Nanobody mutations against a bacterial pathogenicity locus protein

The target was a bacterial protein annotated as "Pathogenicity locus", possibly just one domain of it.

Target sequence: MKSDLLSIPGIGRTFVKDFARIGIHSISDLVGQDPSALYQSLCEVNAAEAHATSKNYLYVFRMAVYYANGGRDSTKLKWHVWKD

Starting nanobody, numbered sequentially rather than by an antibody scheme: EVQLVESGGGLVQPGGSLRLSCAASGFDFSFFWMSWVRQAPGKGLEWVATINNDGHRIYYVDSVKGRFTISRDNAKKSLYLQMNSLRAEDTAVYYCARIMGGGIGEDAPKYISHRGQGTLVTVSS

The predicted pose of the binder on its target:
């Protein structure tokens, strides 16, 4: 079965690859995750490769965790509304 | 800096018990899933147990189910492993690990972001 992460609105193949790099392979892996911890993990993985990480990833992680925990409000399934 | 310090290892007879502790500092402990992994002499790292950030999701490798209990105390920034009914095959260095994502199962060691220096558990007659 292909990754169900693609079912999350706004999540494409690039995000699925980045999720896999930090140990997230399915929506069920996101349940109970803290978006700040996911972001810090990706920052650490990218920093080991001498790459910076866009803050937009934090906002995407907030939305994705909301979805994984059962959130289905279509106005919240847009990453940019999760900005500080 | 992230620090994880394990303690509580020792020599114990088969059927005995030990309680491992891990003191965490330098990061927001309550945000992260935590794991115990172990390394038997001459072998690679083996995943033992994972607990999510609030303690409501707990996972064990099959060989320890019913004998080991992982727990955490977020106020004390501490992770624990209660080990009962110990067997010779449990002999290993045990590591407290901060884990990326939902690092569960035999692939979990790939997703360790930080681990301590370990505490030795020897189960021998």
């Amino acid at each position: 079965m292909k990754s169900d992460l693609l079912s999350i609105p706004g999540i494409g193949r690039t995000f699925v690859k980045d999720f896999a790099r930090i140990g997230i392979h399915s929506i069920s892996d996101l349940v109970g995750q803290d978006p700040s911890a996911l972001y810090q993990s990706l920052c650490e993985v990218n920093a080991a490769e001498a790459h910076a990480t866009s803050k937009n990833y934090l906002y995407v992680f907030r939305m994705a965790v909301y979805y994984a925990n059962g959130g289905r409000d279509s106005t919240k399934l847009k990453w940019h509304v999760w900005k500080d | 800096e992230v620090q994880l310090v394990e303690s509580g290892g020792g020599l114990v007879q088969p059927g005995g018990s030990l309680r491992l502790s891990c003191a965490a500092s330098g990061f927001d402990f309550s945000f992260f899933w935590m794991s115990w992994v172990r390394q038997a002499p001459g072998k690679g790292l083996e995943w033992v147990a994972t607990i999510n950030n609030d303690g409501h999701r707990i996972y064990y490798v099959d060989s320890v189910k019913g004998r080991f209990t992982i727990s955490r105390d977020n106020a004390k920034k501490s992770l624990y492993l209660q080990m009962n009914s110990l067997r010779a095959e449990d002999t290993a260095v045990y590591y407290c690990a901060r884990i990326m994502g939902g690092g569960i199962g035999e692939d979990a060691p790939k997703y360790i972001s930080h681990r301590g220096q370990g505490t030795l558990v020897t189960v021998s007659s």

All structures and effects described here were computed from models of the binding interface, and none was measured.

The first step combined Gly101→Tyr and His114→Arg in the nanobody's CDR3, and with them the modelled complex seemed far more loosely bound. Gly101 had used its backbone to hydrogen bond to the backbone of target Ile22 and to target Gln33, while His114 only grazed target Glu44. The variant could not be placed reliably on the target. A glycine held that close probably leaves no room for a ring, although the arginine may have contributed. The starting design remained the parent sequence, meaning the best so far and the basis for the next step.

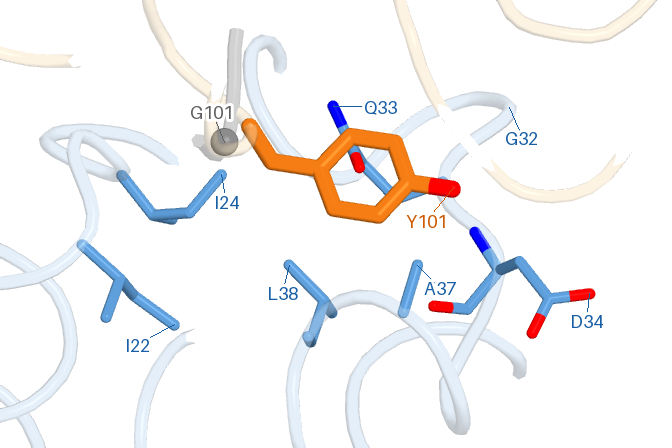
Gly101→Tyr overlaid on the parent pose near target Ile22 and Gln33, with the old residue in gray, the new one in orange and target residues in blue. Here and below, any dashes link polar atoms that lie close in one sampled model; some don't hold up in repeat predictions, and the text doesn't count them.

Next it was Gly101→Met and Tyr111→Gln that were tested, and predicted binding worsened sharply. The ring of Tyr111 had rested against target Gly23 and His25, and the residue also hydrogen bonded to His25. No dependable binding mode emerged for the variant. Crowding at 101 and loss of the ring at 111 were both plausible causes, and this step could not separate them.

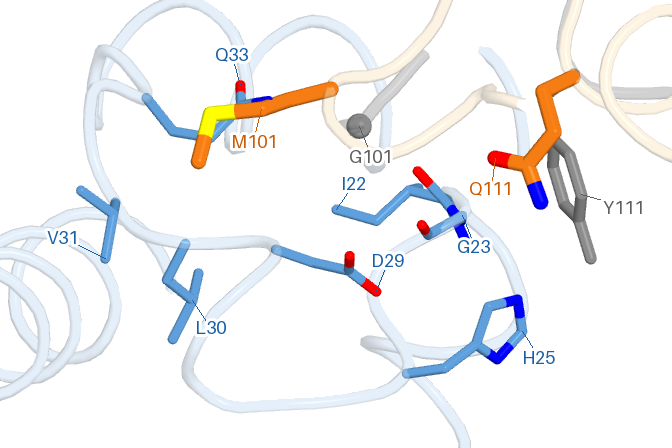
Gly101→Met and Tyr111→Gln overlaid on the parent pose, with target Ile22, Gly23, His25 and Gln33.

What happened to predicted binding with His56→Ser in CDR2 and Gly102→Ser in CDR3 was that it went up. Position 56 had no consistent contact with the target before or after. Gly102 had lightly brushed target Gly23 and Gln33, and serine extended that light contact to target Asp29. A small hydroxyl side chain is a reasonable match for such polar neighbors, but the contacts changed too little to credit either mutation. Both went into the parent sequence.

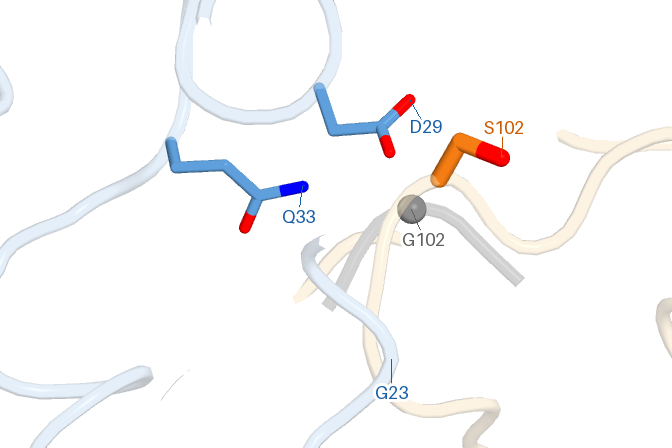
Gly102→Ser beside target Gly23, Asp29 and Gln33.

With Phe31→Gly in CDR1, the modelled complex seemed far more tightly bound. The phenylalanine had lain against target Asp34 and Ser36, whereas glycine only skimmed Asp34 and Ala37. Elsewhere, binder Ser102 gained a hydrogen bond to target Asp29, and binder Trp33 gave up its packing and hydrogen bond with target Gly32 to lean on Gln33. Binder Asp28 also came near target Asp34, a normally unfavorable pairing of like charges. The likely reading is that a bulky ring suited this polar patch poorly, and removing it let the nanobody settle better. Gly31 was carried forward.

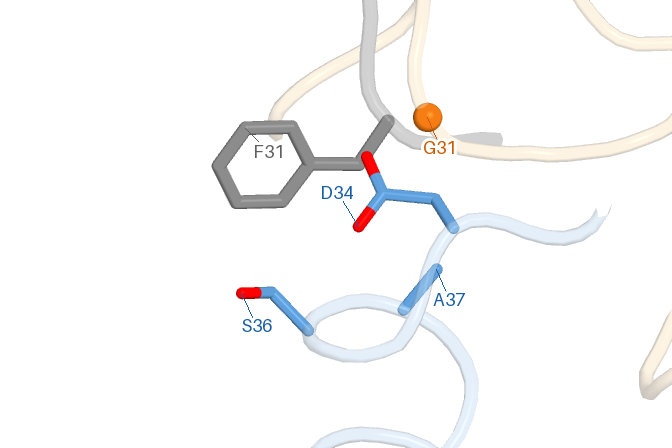
Phe31→Gly beside target Asp34, Ser36 and Ala37.

It was then the turn of Asn53→Gly and Tyr111→Glu, and computed binding worsened greatly. Asn53 in CDR2 had hydrogen bonded to the backbone of target Gly32, and Tyr111 had covered target Gly23 while bonding to His25. The variant had no trustworthy pose. Glycine has no side chain to offer a hydrogen bond, and glutamate puts a charge in place of a flat aromatic face, so either could have done the damage.

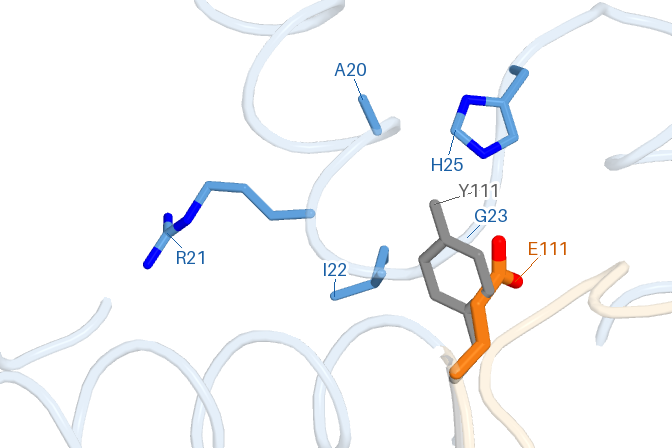
Tyr111→Glu overlaid on the parent pose near target Ile22, Gly23 and His25.

What Gly31→Glu and Tyr111→Pro did to predicted binding was send it far down. The nanobody adopted a different pose, in which Pro111 sat against target Val65 and Tyr66 instead of Gly23 and His25, and Glu31 had no lasting contact. Glutamate might have been repelled by target Asp34 in the old pose, and proline might have reshaped CDR3. The new hydrophobic contacts evidently did not make up for leaving the original arrangement.

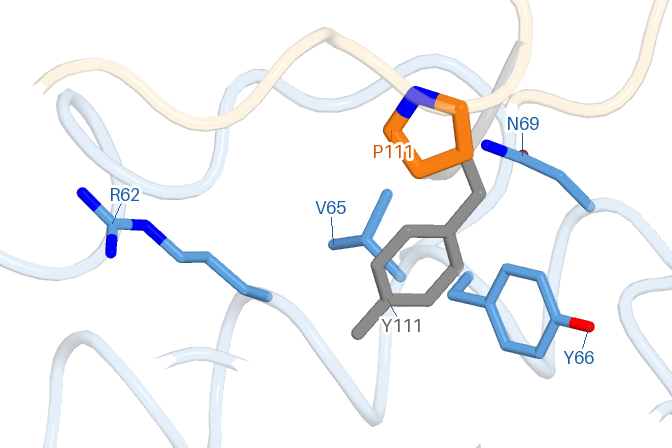
Tyr111→Pro near target Val65 and Tyr66, with the parent nanobody overlaid on the variant's pose.

With Trp33→Ser and Tyr111→Thr, the predicted complex seemed much more loosely bound. Trp33 had been in contact with target Gln33, and Tyr111 with target Gly23 and His25. Once both aromatics became short polar residues, no convincing placement was found. Serine and threonine can form hydrogen bonds, but they probably lacked the reach and surface area of the rings. The parent sequence stayed as it was.

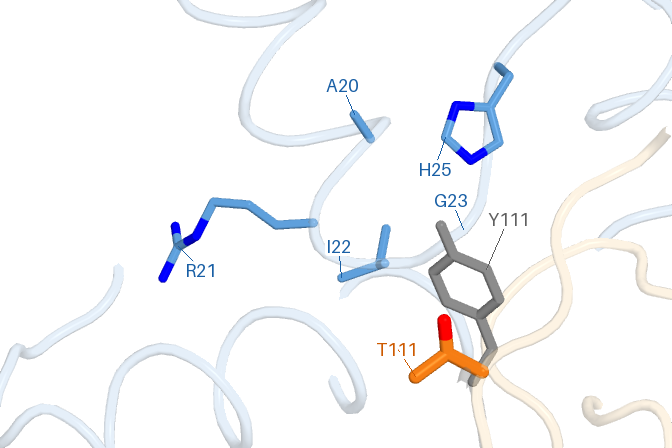
Tyr111→Thr shown with the target stretch from Ala20 to Gly23 and with His25.

It was Pro109→Leu in CDR3 that came next, and predicted binding improved. Neither residue made steady contact with the target, so the effect appeared to be indirect. Binder Ser102 now packed against target Asp29, moved its hydrogen bond to that residue's backbone and added another to target Gln33. In exchange, binder Trp33 lost its packing on Gln33, and binder Tyr111 lost its hydrogen bond to target His25. Releasing proline's backbone constraint may have let the loop seat Ser102 more closely. Leu109 joined the parent sequence.

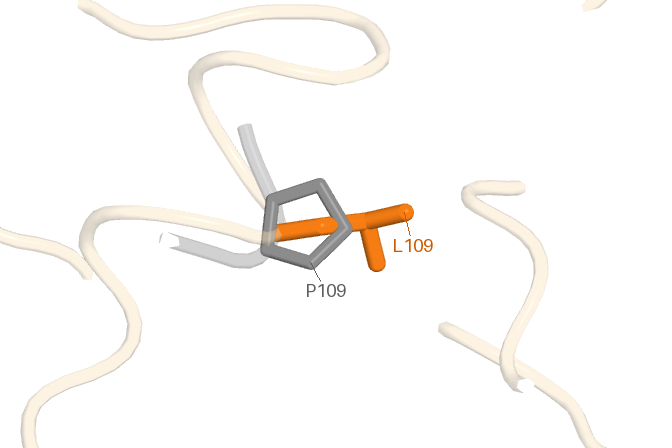
Pro109→Leu, with no target residue near enough to be drawn.

What happened with Phe32→Ser in CDR1 was that expected binding fell steeply. Phe32 had packed against Ala37 and Gln40 on a target helix, and without it the nanobody had no well-defined pose. Because the mutation came alone, the loss could be assigned to this position. The ring presumably covered the alanine methyl and the aliphatic part of the glutamine, which serine is too small and polar to do. Two adjacent phenylalanines had thus behaved very differently, with the one at 31 a burden and the one at 32 a support.

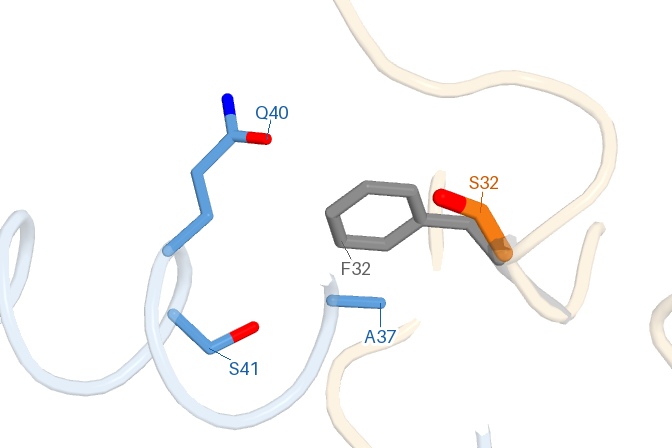
Phe32→Ser overlaid on the parent pose beside target Ala37, Gln40 and Ser41.

With Gly31→Ile, the modelled complex seemed about as tightly bound as before. Isoleucine turned glycine's glancing contacts into packing against target Asp34, Ser36 and Ala37, and binder Asp28 no longer sat close to target Asp34. However, binder Asn53 lost its hydrogen bond to the backbone of target Gly32, so gains and losses may have cancelled. Position 31 could evidently accept a branched hydrophobic side chain, which suggests that phenylalanine's trouble had been its size or shape. The parent sequence kept glycine.

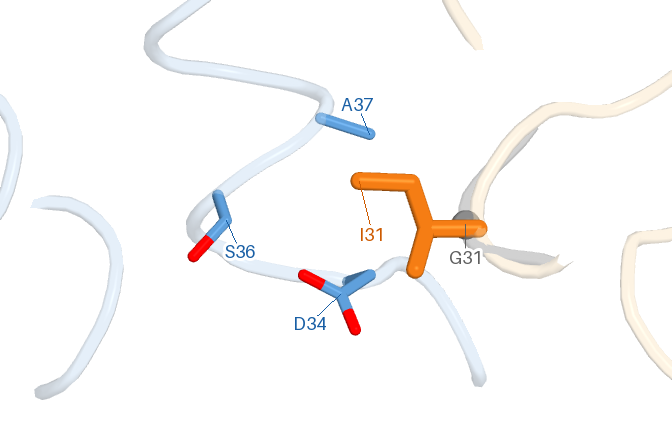
Gly31→Ile beside target Asp34, Ser36 and Ala37.

When it was Arg98→Gln that was tested, predicted binding worsened severely. Arg98, at the base of CDR3, had formed a salt bridge with target Glu44, and the variant could not be positioned with any certainty. Glutamine is polar but shorter and uncharged, so the site probably needed arginine's positive charge, its reach, or both.

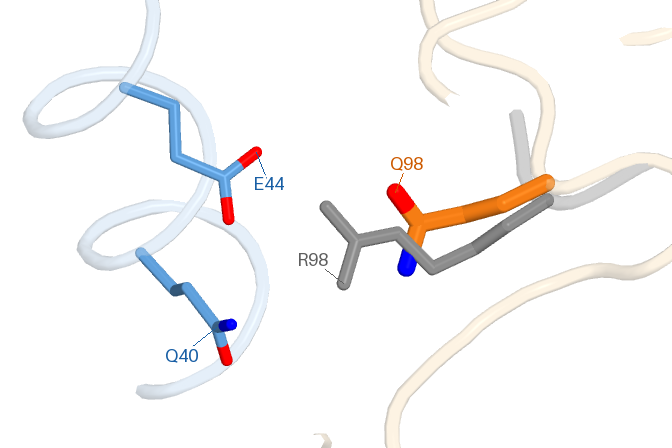
Arg98→Gln overlaid on the parent pose near target Gln40 and Glu44.

What happened to computed binding with Gly103→Ala and His114→Lys was that it rose. Ala103 made a faint contact with target Gly23 where glycine had made no steady one, and Lys114 lost histidine's slight touch on target Glu44, so no new salt bridge explained the gain. Nearby, binder Ser102 added a backbone-to-backbone hydrogen bond with target Gly23, and binder Tyr111 recovered its hydrogen bond to target His25 while ceasing to pack on it. Alanine may have steadied the loop, but neither mutation was tested alone. Both were carried forward.

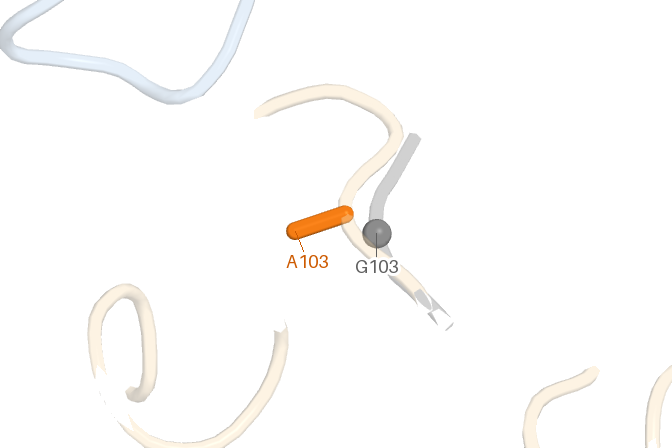
Gly103→Ala, with no target residue within drawing range.

With Arg57→Tyr and Met100→Trp, the predicted complex seemed far more loosely bound. Arg57 in CDR2 had hydrogen bonded to the backbone of target Val31, and Met100 had nestled among target Ile22, Ser41 and Val45. The variant gave no reliable pose. A rigid indole may not have fitted where flexible methionine did, and tyrosine may not have reproduced arginine's bond.

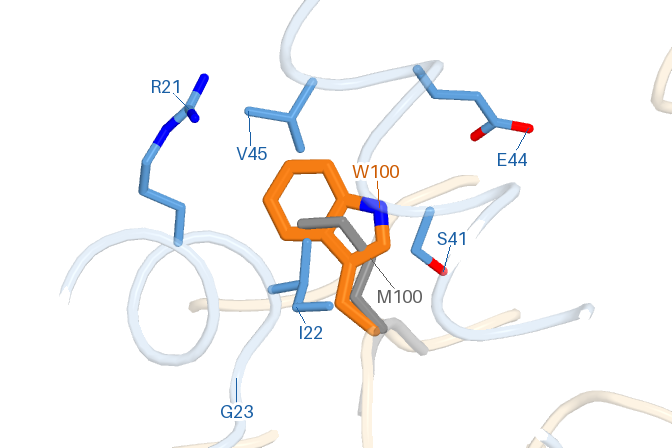
Met100→Trp shown with target Ile22, Ser41, Glu44 and Val45.

It was Asn53→His and Tyr111→Gln that followed, and modelled binding worsened by a wide margin. His53 kept the hydrogen bond to the backbone of target Gly32 and added packing there. Tyr111 had by now been hydrogen bonding to target His25 and the backbone of Ala20 while lying across Ile22 and Gly23, and glutamine retained only the Gly23 contact. The bonds from binder Arg57 to target Val31 and from binder Ser102 to target Gly23 also disappeared. The contacts pointed mainly toward position 111, without clearing His53.

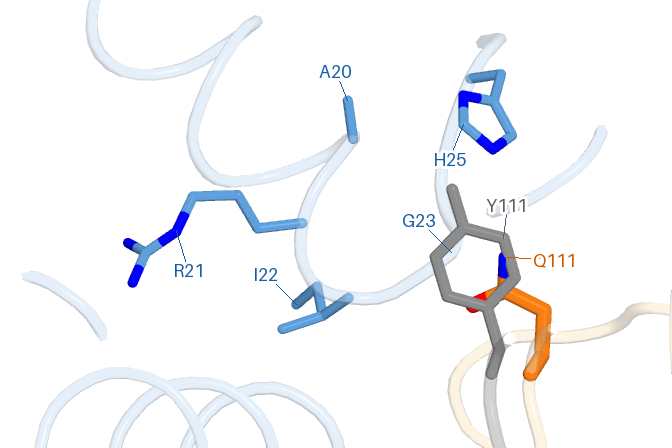
Tyr111→Gln beside target Ala20, Ile22, Gly23 and His25.

What happened to predicted binding with Tyr111→Trp alone was that it went down. Tryptophan packed against target Ile22, Gly23 and His25 but made neither of tyrosine's hydrogen bonds. Binder Ser102 also lost its backbone bond to target Gly23 and its packing on Asp29. Aromatic surface therefore seemed to do only part of the job, with tyrosine's hydrogen bonding and smaller ring probably supplying the rest.

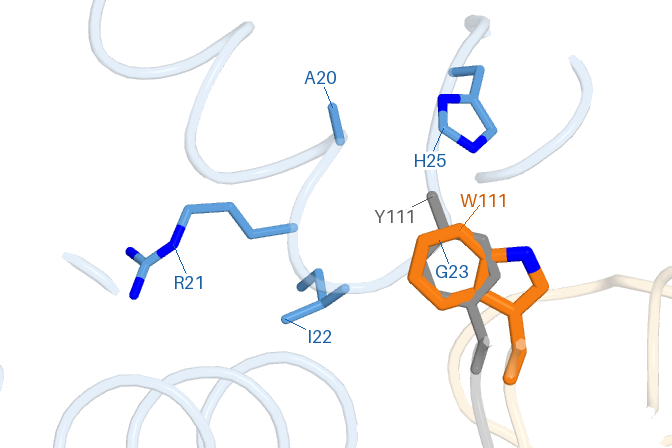
Tyr111→Trp beside target Ala20, Ile22, Gly23 and His25.

With Met100→Tyr and Ser102→Gly, the modelled complex seemed much more loosely bound. Tyr100 touched the same target residues as methionine, namely Ile22, Ser41 and Val45. Gly102, however, lost serine's hydrogen bonds to target Gly23, Asp29 and Gln33, keeping only a marginal contact with Gln33, and binder Gly101 lost its own bond to Gln33. Removing serine could explain this, but the larger residue at 100 might also have displaced the loop. Neither mutation was kept.

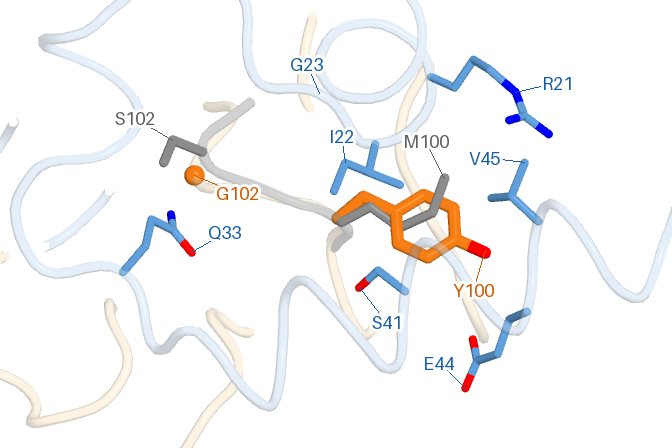
Met100→Tyr and Ser102→Gly shown with target Ile22, Gly23, Gln33, Ser41 and Val45.

The best design overall carried Phe31→Gly, His56→Ser, Gly102→Ser, Gly103→Ala, Pro109→Leu and His114→Lys. It was predicted to bind far better than the starting nanobody, and its interface was modelled with confidence.

Final sequence: EVQLVESGGGLVQPGGSLRLSCAASGFDFSGFWMSWVRQAPGKGLEWVATINNDGSRIYYVDSVKGRFTISRDNAKKSLYLQMNSLRAEDTAVYYCARIMGSAIGEDALKYISKRGQGTLVTVSS

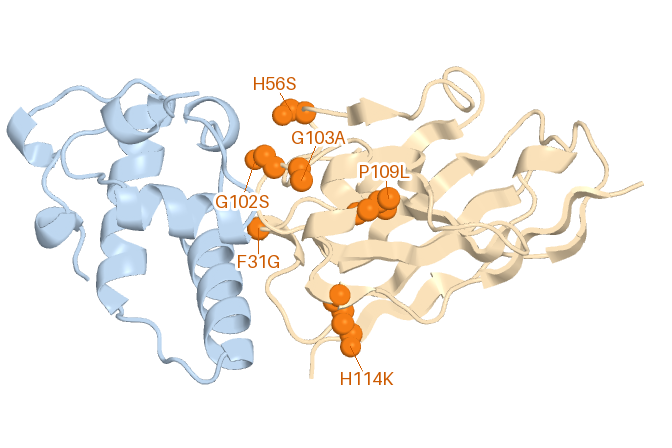
The whole final complex, with the target in pale blue, the nanobody in pale orange and side chains that differ from the start as orange spheres.

Taken together, the predictions favored a binder whose CDR3 lay closely along the target from Ala20 to His25 and reached Asp29 and Gln33, with many of its hydrogen bonds going to target backbone. On the binder, that meant glycine at 101 for a close approach, serine at 102 for a cluster of hydrogen bonds, and tyrosine at 111 for both packing and hydrogen bonding. Against the target helix running from Ala37 to Val45, they favored an aromatic ring at binder position 32, a long positive side chain at 98 facing target Glu44, and a flexible hydrophobic methionine at 100. Binder Asn53 and Arg57 added bonds to the target backbone at Gly32 and Val31. Single mutations supported the preferences at 32, 98 and 111, while the others rested on contacts and paired mutations.

The predictions also favored glycine or isoleucine over phenylalanine at binder position 31, and leucine over proline at 109, even though that residue made no steady contact. They argued against shrinking Phe32, neutralizing Arg98 or replacing Tyr111, even with tryptophan, and more tentatively against adding bulk at 100 or 101.